# Sequence changes in a minibinder against a DUF7508 protein

The target was a DUF7508 domain-containing protein from Pseudomonadota.

Target sequence: MSIRLDKPFQVLNEENIKPIQGHLGVYQLAEPNGYVIYIGYAGGRSLFGLNSELKKELKQRDGKETLFRYEINMQYISRYEELLMLHQVDFGELPERVQKEHPHKVGRLTPLA

Starting minibinder: SDEEFAGLSEEEQPLLALRNQVREVMRGLRSSSPEARREAIAAIPYVLRLAREIARRRARRAQ

Modelled complex:
């Protein structure tokens, strides 16, 4: 498993989402220049996994051109937290939307023990 | 959400996801919305696929 999610981006649209099955995993959204603006996941509460979550993201973008990439991963919680930590290392902070949605994650990326 | 579950082992994460998928299917089947019921039925094959992937992974580790 790669430490960073550095697969090629795809354009976020219905055609590119359609073949993505209901798998557990993680995803990133980016601006057309490749700047990552969001990191998310698809767990068991996502009825159709990554397909469900990416469809929600497409709708939420309201026509703004957005790129995405994803990783199927059954250990999605650990992978999601790893991607958050790596983003904070690389850029000094979490993406703004992540900070708003998950304020408890700011400053605390490897809890426990 | 239940995914804030710091402390789950890597083996426990997909089991939690499977449990939650079953719960979401049952919630949809009990909904008064025909659309929600249809989505819940459509999700069943994906719940079964997750269960089979968990079983396959366990079998591979046992070898």
């Amino acid at each position: 498993m790669s430490i960073r999610l550095d697969k090629p981006f795809q354009v976020l649209n219905e055609e590119n989402i359609k073949p993505i099955q209901g798998h557990l995993g993680v995803y990133q959204l980016a601006e057309p220049n490749g700047y990552v603006i969001y990191i998310g996941y698809a767990g068991g509460r996502s009825l159709f996994g990554l397909n469900s979550e990416l469809k929600k993201e497409l709708k939420q973008r309201d026509g703004k051109e957005t790129l995405f990439r994803y990783e199927i991963n059954m250990q999605y919680i650990s992978r999601y937290e790893e991607l958050l930590m790596l983003h904070q290392v690389d850029f000094g902070e979490l993406p703004e939307r992540v900070q708003k949605e998950h304020p408890h994650k700011v400053g605390r990326l490897t809890p426990l023990a | 959400s239940d995914e804030e579950f710091a402390g789950l082992s890597e083996e426990e994460q997909p089991l939690l996801a499977l449990r939650n998928q079953v719960r979401e299917v049952m919630r949809g089947l009990r909904s008064s919305s025909p659309e929600a019921r249809r989505e819940a039925i459509a999700a069943i094959p994906y719940v079964l696929r997750l269960a089979r992937e968990i079983a396959r992974r366990r079998a591979r580790r046992a070898q």

All structures and mutation effects were computed predictions, not measurements.

## P14D and Q21R

Binder Pro14 rested against target Met74, while binder Gln21 shared a backbone hydrogen bond with target Gly44. Mutating both was predicted to be very damaging, and the binder could not be placed reliably. A charge beside methionine may have been unfavorable.

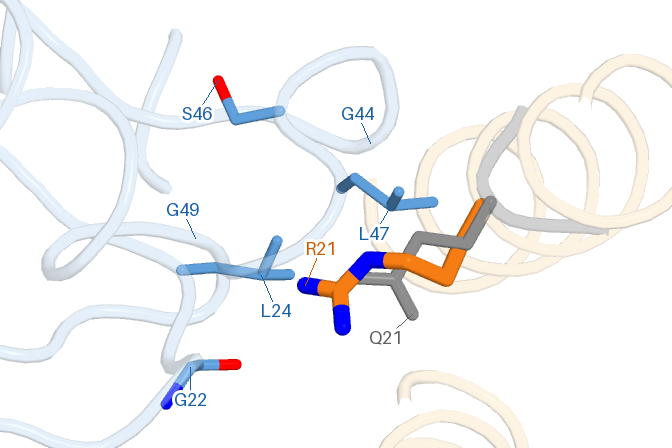
Q21R overlaid on the parent pose near target Gly44 and Leu47, with the old side chain gray, the new one orange and target residues blue. The close-ups each come from a single predicted structure, whose polar contacts are dashed; some don't hold up in repeat predictions, and the text doesn't count them.

## G7D and P14F

Binder Gly7, in the opening loop, had no stable contact, and Pro14 met target Met74. This candidate scored far below the parent sequence, with no dependable pose. Phenylalanine is hydrophobic, but may have been too bulky for proline's place.

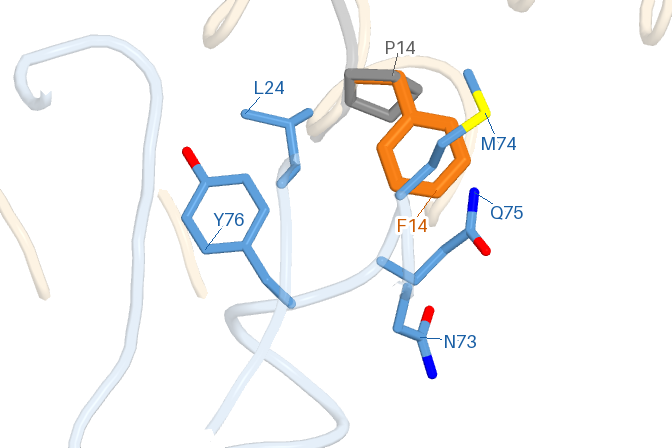
P14F overlaid near target Met74 and Tyr76.

## Q13S and E39Y

Binder Gln13 hydrogen-bonded to the backbone of target Tyr76, Ile77 and Ser78, and Glu39 lay against target Phe48. The pair was expected to hurt greatly and left the complex uncertain. Serine was probably too short to preserve glutamine's bonds.

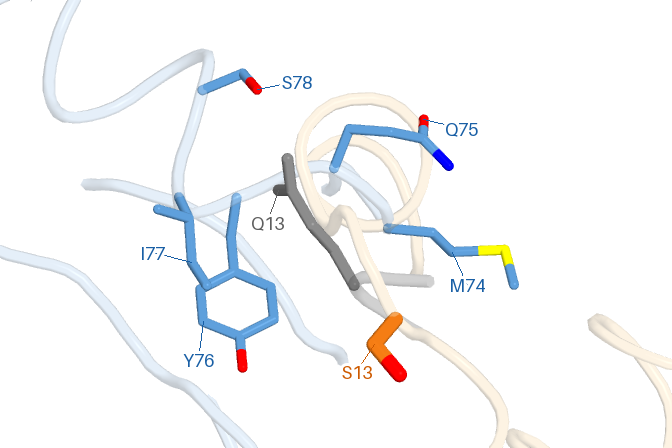
Q13S overlaid near target Tyr76, Ile77 and Ser78.

## L50F and E53K

In the binder's second helix, Leu50 touched target Leu24 and Glu53 touched target Met74. A large predicted loss followed, without a reliable pose. Crowding by the ring or the charge reversal could have been responsible.

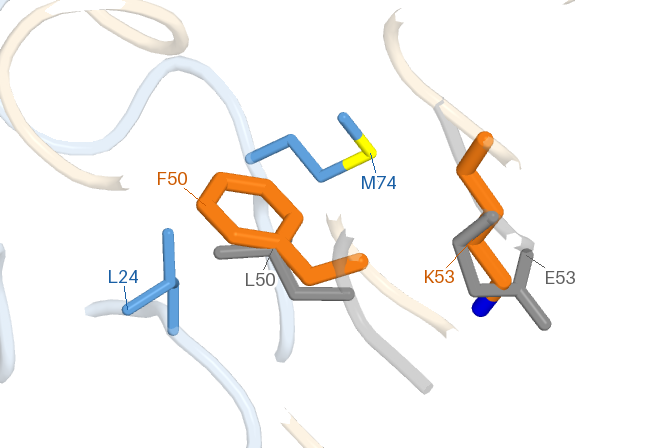
L50F and E53K near target Leu24 and Met74.

## P14D and E53A

Binder Pro14 and Glu53 both contacted target Met74. Their replacements were predicted to bind much worse, in no well-defined arrangement. A charged aspartate and a small alanine plausibly left the methionine poorly covered.

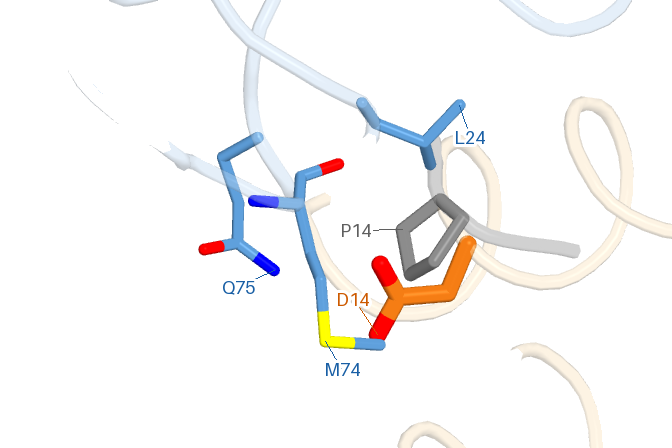
P14D overlaid near target Leu24, Met74 and Gln75.

## S1I and A43T

Binder Ser1 grazed target Tyr41, while Ala43 sat against target Leu47 and Phe48. The candidate fell far below the parent sequence in the predictions, and its placement was uncertain. Branched threonine may not have fitted alanine's space.

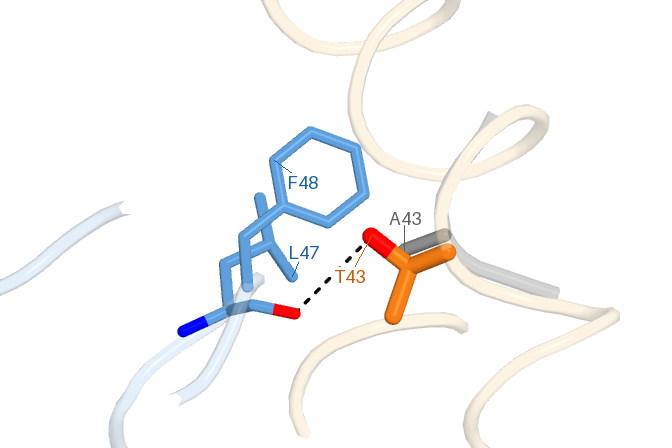
A43T beside target Leu47 and Phe48.

## E53M and R56E

Binder Glu53 lay against target Met74, and Arg56 had no steady partner. These mutations were predicted to be advantageous and entered the parent sequence. Met53 kept the Met74 contact, binder Ile54 largely lost its own, and Glu56 stayed clear of the target. A flexible, nonpolar side chain probably suited methionine better than a carboxylate did, although R56E may have contributed.

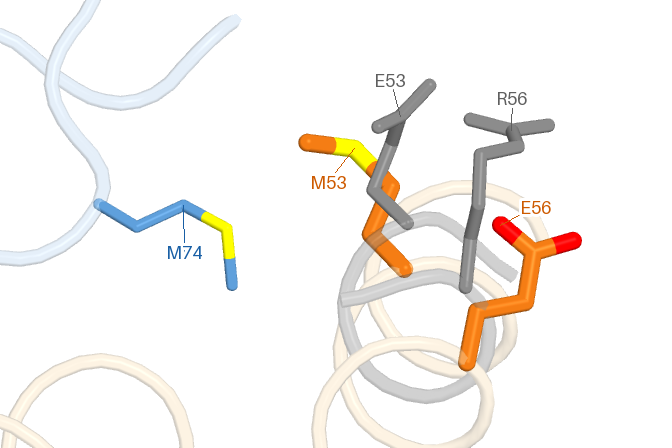
E53M and R56E with target Met74.

## L8E and I54E

Binder Leu8 and Ile54 only brushed target Ile77 and Met74, respectively. Glutamates here were expected to hurt severely, and no trustworthy pose emerged. Such faint contacts did not explain the result, though hydrophobic residues can also support a binder's fold.

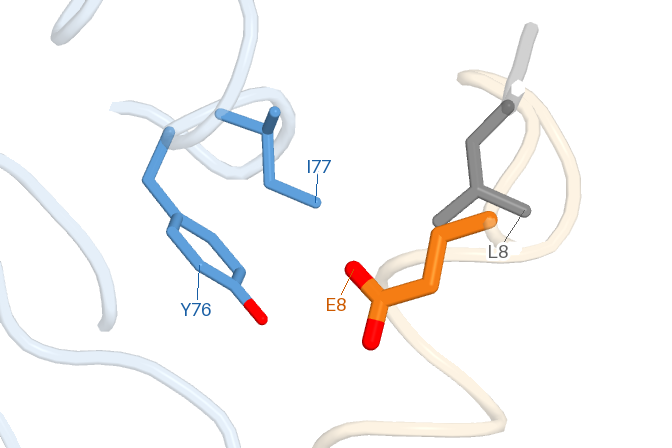
L8E near target Tyr76 and Ile77.

## N20H and Q21H

In the first helix, binder Asn20 touched target Gly44 and Arg45, and Gln21 made its backbone bond to Gly44. The histidine pair scored far below the parent sequence. Both still touched Gly44, and binder Tyr46 gained target His23, but the Arg45 contact and backbone bond disappeared. The rings may have disturbed the close approach to this loop.

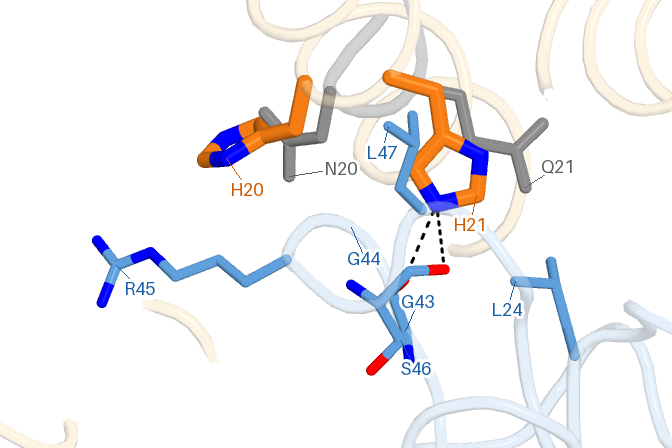
N20H and Q21H beside target Gly44 and Arg45.

## L8V and E10R

Binder Leu8 skimmed target Ile77, while Glu10 touched target Gln75 and hydrogen-bonded to it through the backbone. The result was a large predicted loss with an unresolved pose. Arginine retains that backbone, so any harm from it presumably came through the side chain.

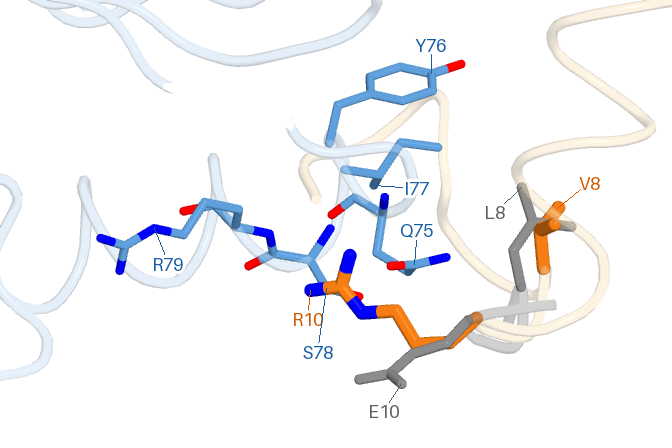
E10R and L8V overlaid near target Gln75 and Ile77.

## N20R and R49S

Binder Asn20 contacted target Gly44 and Arg45. Binder Arg49 hydrogen-bonded to target Gln21 and the Gly22 backbone, and touched target His23. Changing both was predicted to be highly damaging, leaving no credible pose. Arg20 may have repelled Arg45, while serine probably lacked the reach for Arg49's bonds.

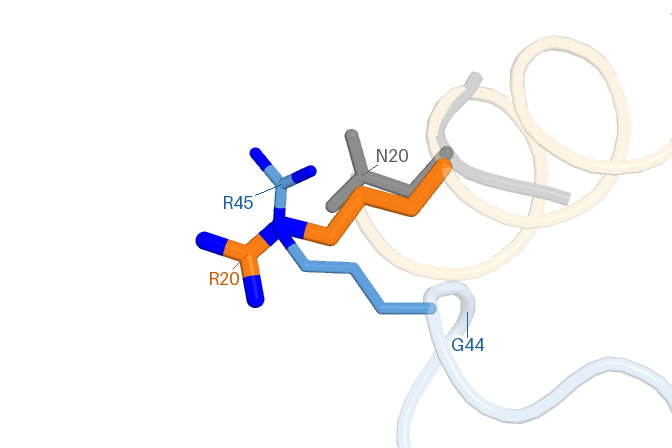
N20R overlaid near target Gly44 and Arg45.

## E10Y and R23Y

Binder Glu10 engaged target Gln75, and Arg23 lay near the like charge of target Arg45. The tyrosine candidate was predicted to bind far worse and could not be positioned reliably. Any relief of repulsion was apparently outweighed, perhaps by losing Glu10.

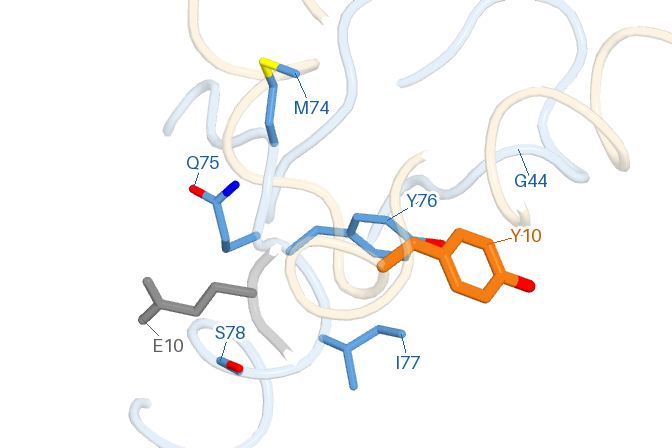
E10Y overlaid near target Gln75 and Ser78.

## E10L and E24D

Binder Glu10 met target Gln75, and Glu24 rested on target Arg45. This combination scored well below the parent sequence, a large drop with no settled pose. Aspartate kept the charge but shortened the reach, and every replacement of Glu10 had removed an acid that may have mattered.

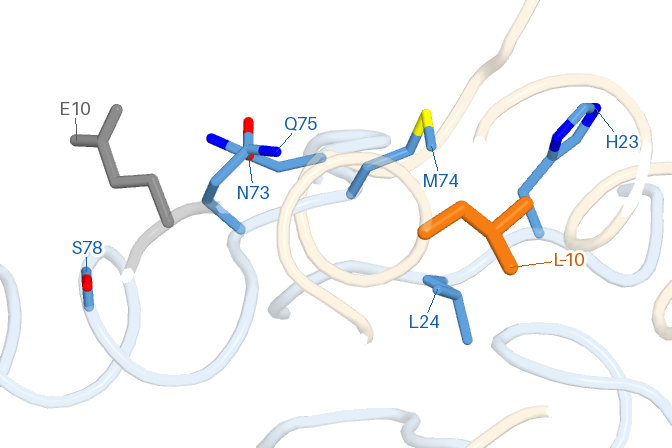
E10L overlaid near target Met74 and Gln75.

## L8F and A17L

Binder Leu8 lightly touched target Ile77, and Ala17 nestled against target Leu24 and Tyr76. Enlarging both was expected to hurt badly, and the complex became uncertain. The space around Ala17 may admit only a small side chain.

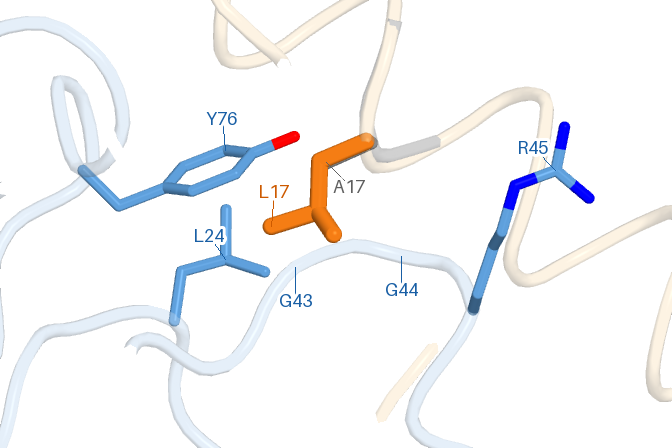
A17L overlaid near target Leu24 and Tyr76.

## Q13E and E39G

Binder Gln13 bonded to the target's Tyr76–Ser78 backbone, and Glu39 touched target Phe48. The predicted loss was large. The binder adopted a different pose, with Glu13 grazing Phe48 and the Gly39 backbone bonding to Tyr76. Glutamate lacks glutamine's amide donor, which may have released the original anchor, though glycine could also have loosened the second helix.

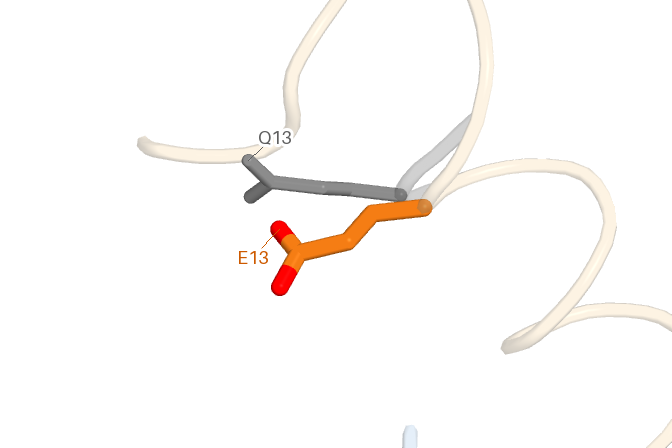
Q13E with the parent overlaid on the candidate's pose and no target residue near enough to draw.

## F5I and M53I

Binder Phe5 lay against target Tyr41 and Ile77, and Met53 against target Met74. The isoleucines were predicted to be very damaging and gave no reliable pose. Hydrophobicity alone seemed insufficient, since isoleucine offers neither a flat ring nor methionine's reach.

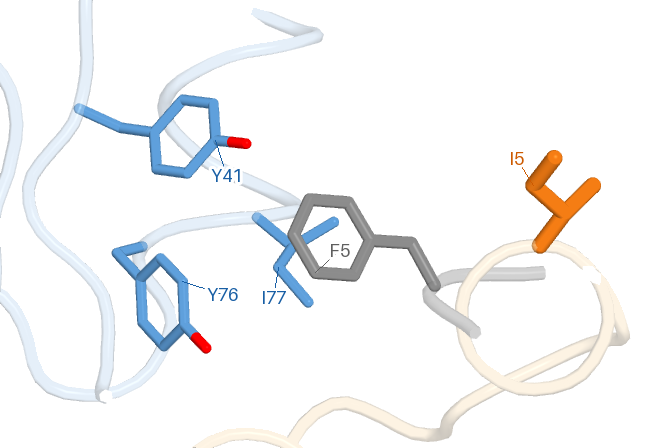
F5I overlaid near target Tyr41 and Ile77.

## N20L and Y46N

Binder Asn20 touched target Gly44 and Arg45, while Tyr46 rested on target Gly22 and Phe48. This candidate brought a large predicted gain and became the parent sequence. Leu20 kept the same partners. Asn46 gave up Phe48 but hydrogen-bonded to the backbone of target Gly22 and Leu47. Binder Ser1 and Glu4 gained hydrogen bonds to target Tyr41, while Glu4 lost a salt bridge to Arg45.

The small amide probably suited the exposed loop backbone, and leucine may have covered the nonpolar stem of Arg45 better than asparagine, histidine or arginine. Neither mutation was tested alone.

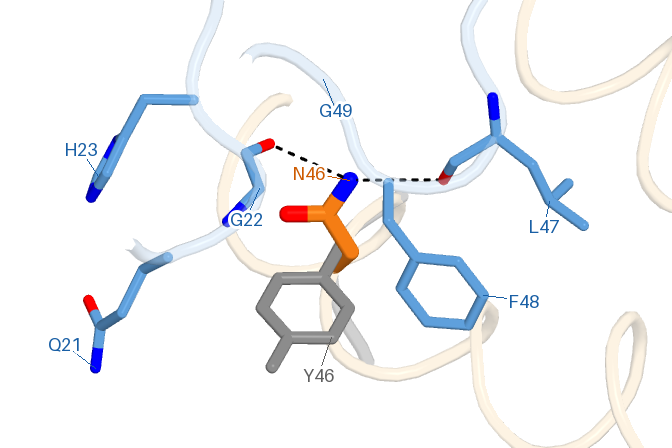
Y46N beside target Gly22, Leu47 and Phe48.

## A17K and V25R

Binder Ala17 contacted target Leu24 and Tyr76, and Val25 grazed target Leu47. The candidate was predicted to bind much worse, with its pose undetermined. Lysine, like leucine earlier, may have overfilled position 17, and both mutations put charge near hydrophobic residues.

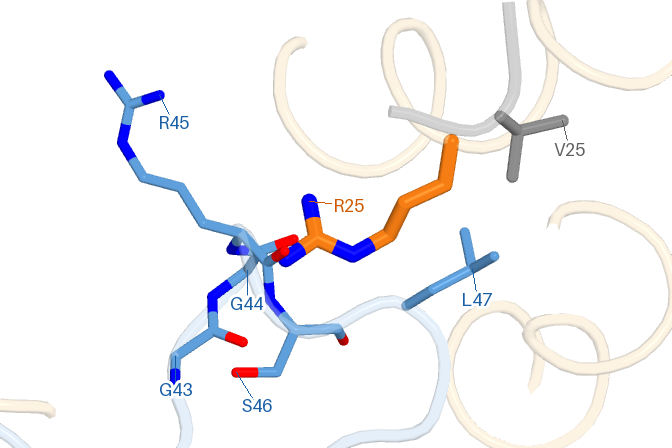
V25R overlaid near target Arg45 and Leu47.

## F5V and Q13S

Binder Phe5 now touched target Tyr41, Ile77, Tyr80, Glu81 and Lys105, and Gln13 retained its hydrogen bonds. Shortening both scored far below the parent sequence and yielded no dependable complex. The smaller side chains probably weakened neighboring anchors around Ile77.

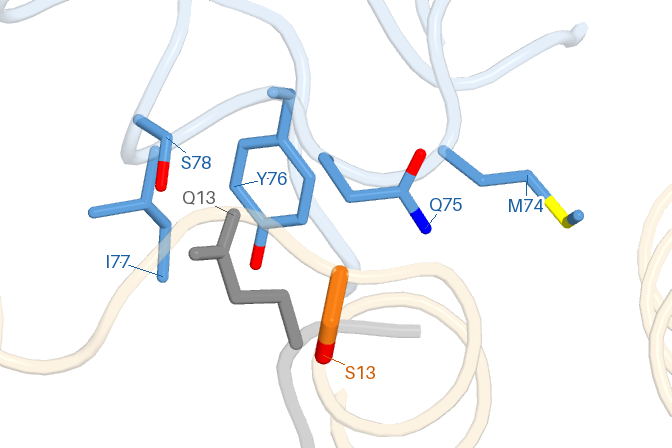
Q13S overlaid near target Gln75 through Ser78.

## What the target wants from a binder

The best design carried N20L, Y46N, E53M and R56E. It scored far above the start, with a confidently predicted interface.

Final sequence: SDEEFAGLSEEEQPLLALRLQVREVMRGLRSSSPEARREAIAAIPNVLRLARMIAERRARRAQ

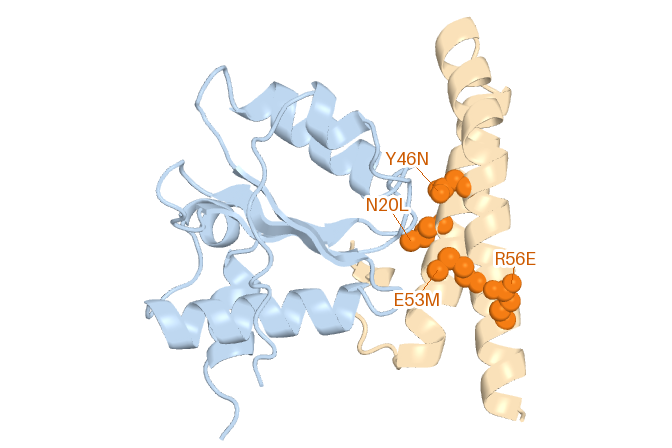
The final complex, with the target pale blue, the binder pale orange and the changed side chains as orange spheres.

Mutations always came in pairs, so individual preferences remained inferences. Around target Tyr41 and Gln75–Ser78, the predictions favored an aromatic ring at binder position 5, glutamate at 10 and glutamine at 13 for hydrogen bonding. Target Met74 and Leu24 were best covered by binder Pro14, Leu50 and Met53, with small alanines at 17 and 43 fitting against target Tyr76 and Phe48, respectively.

At the target's glycine-containing loops, the predictions favored binder Leu20 against Gly44 and Arg45, Gln21 with its backbone bond to Gly44, and Asn46 bonding to the Gly22 and Leu47 backbone. Binder Glu3 and Glu24 supplied acidic partners for target Arg45. The predictions disfavored candidates that enlarged the alanines, shortened Phe5 or Gln13, replaced Pro14 or Glu10, or added positive charge beside target Arg45.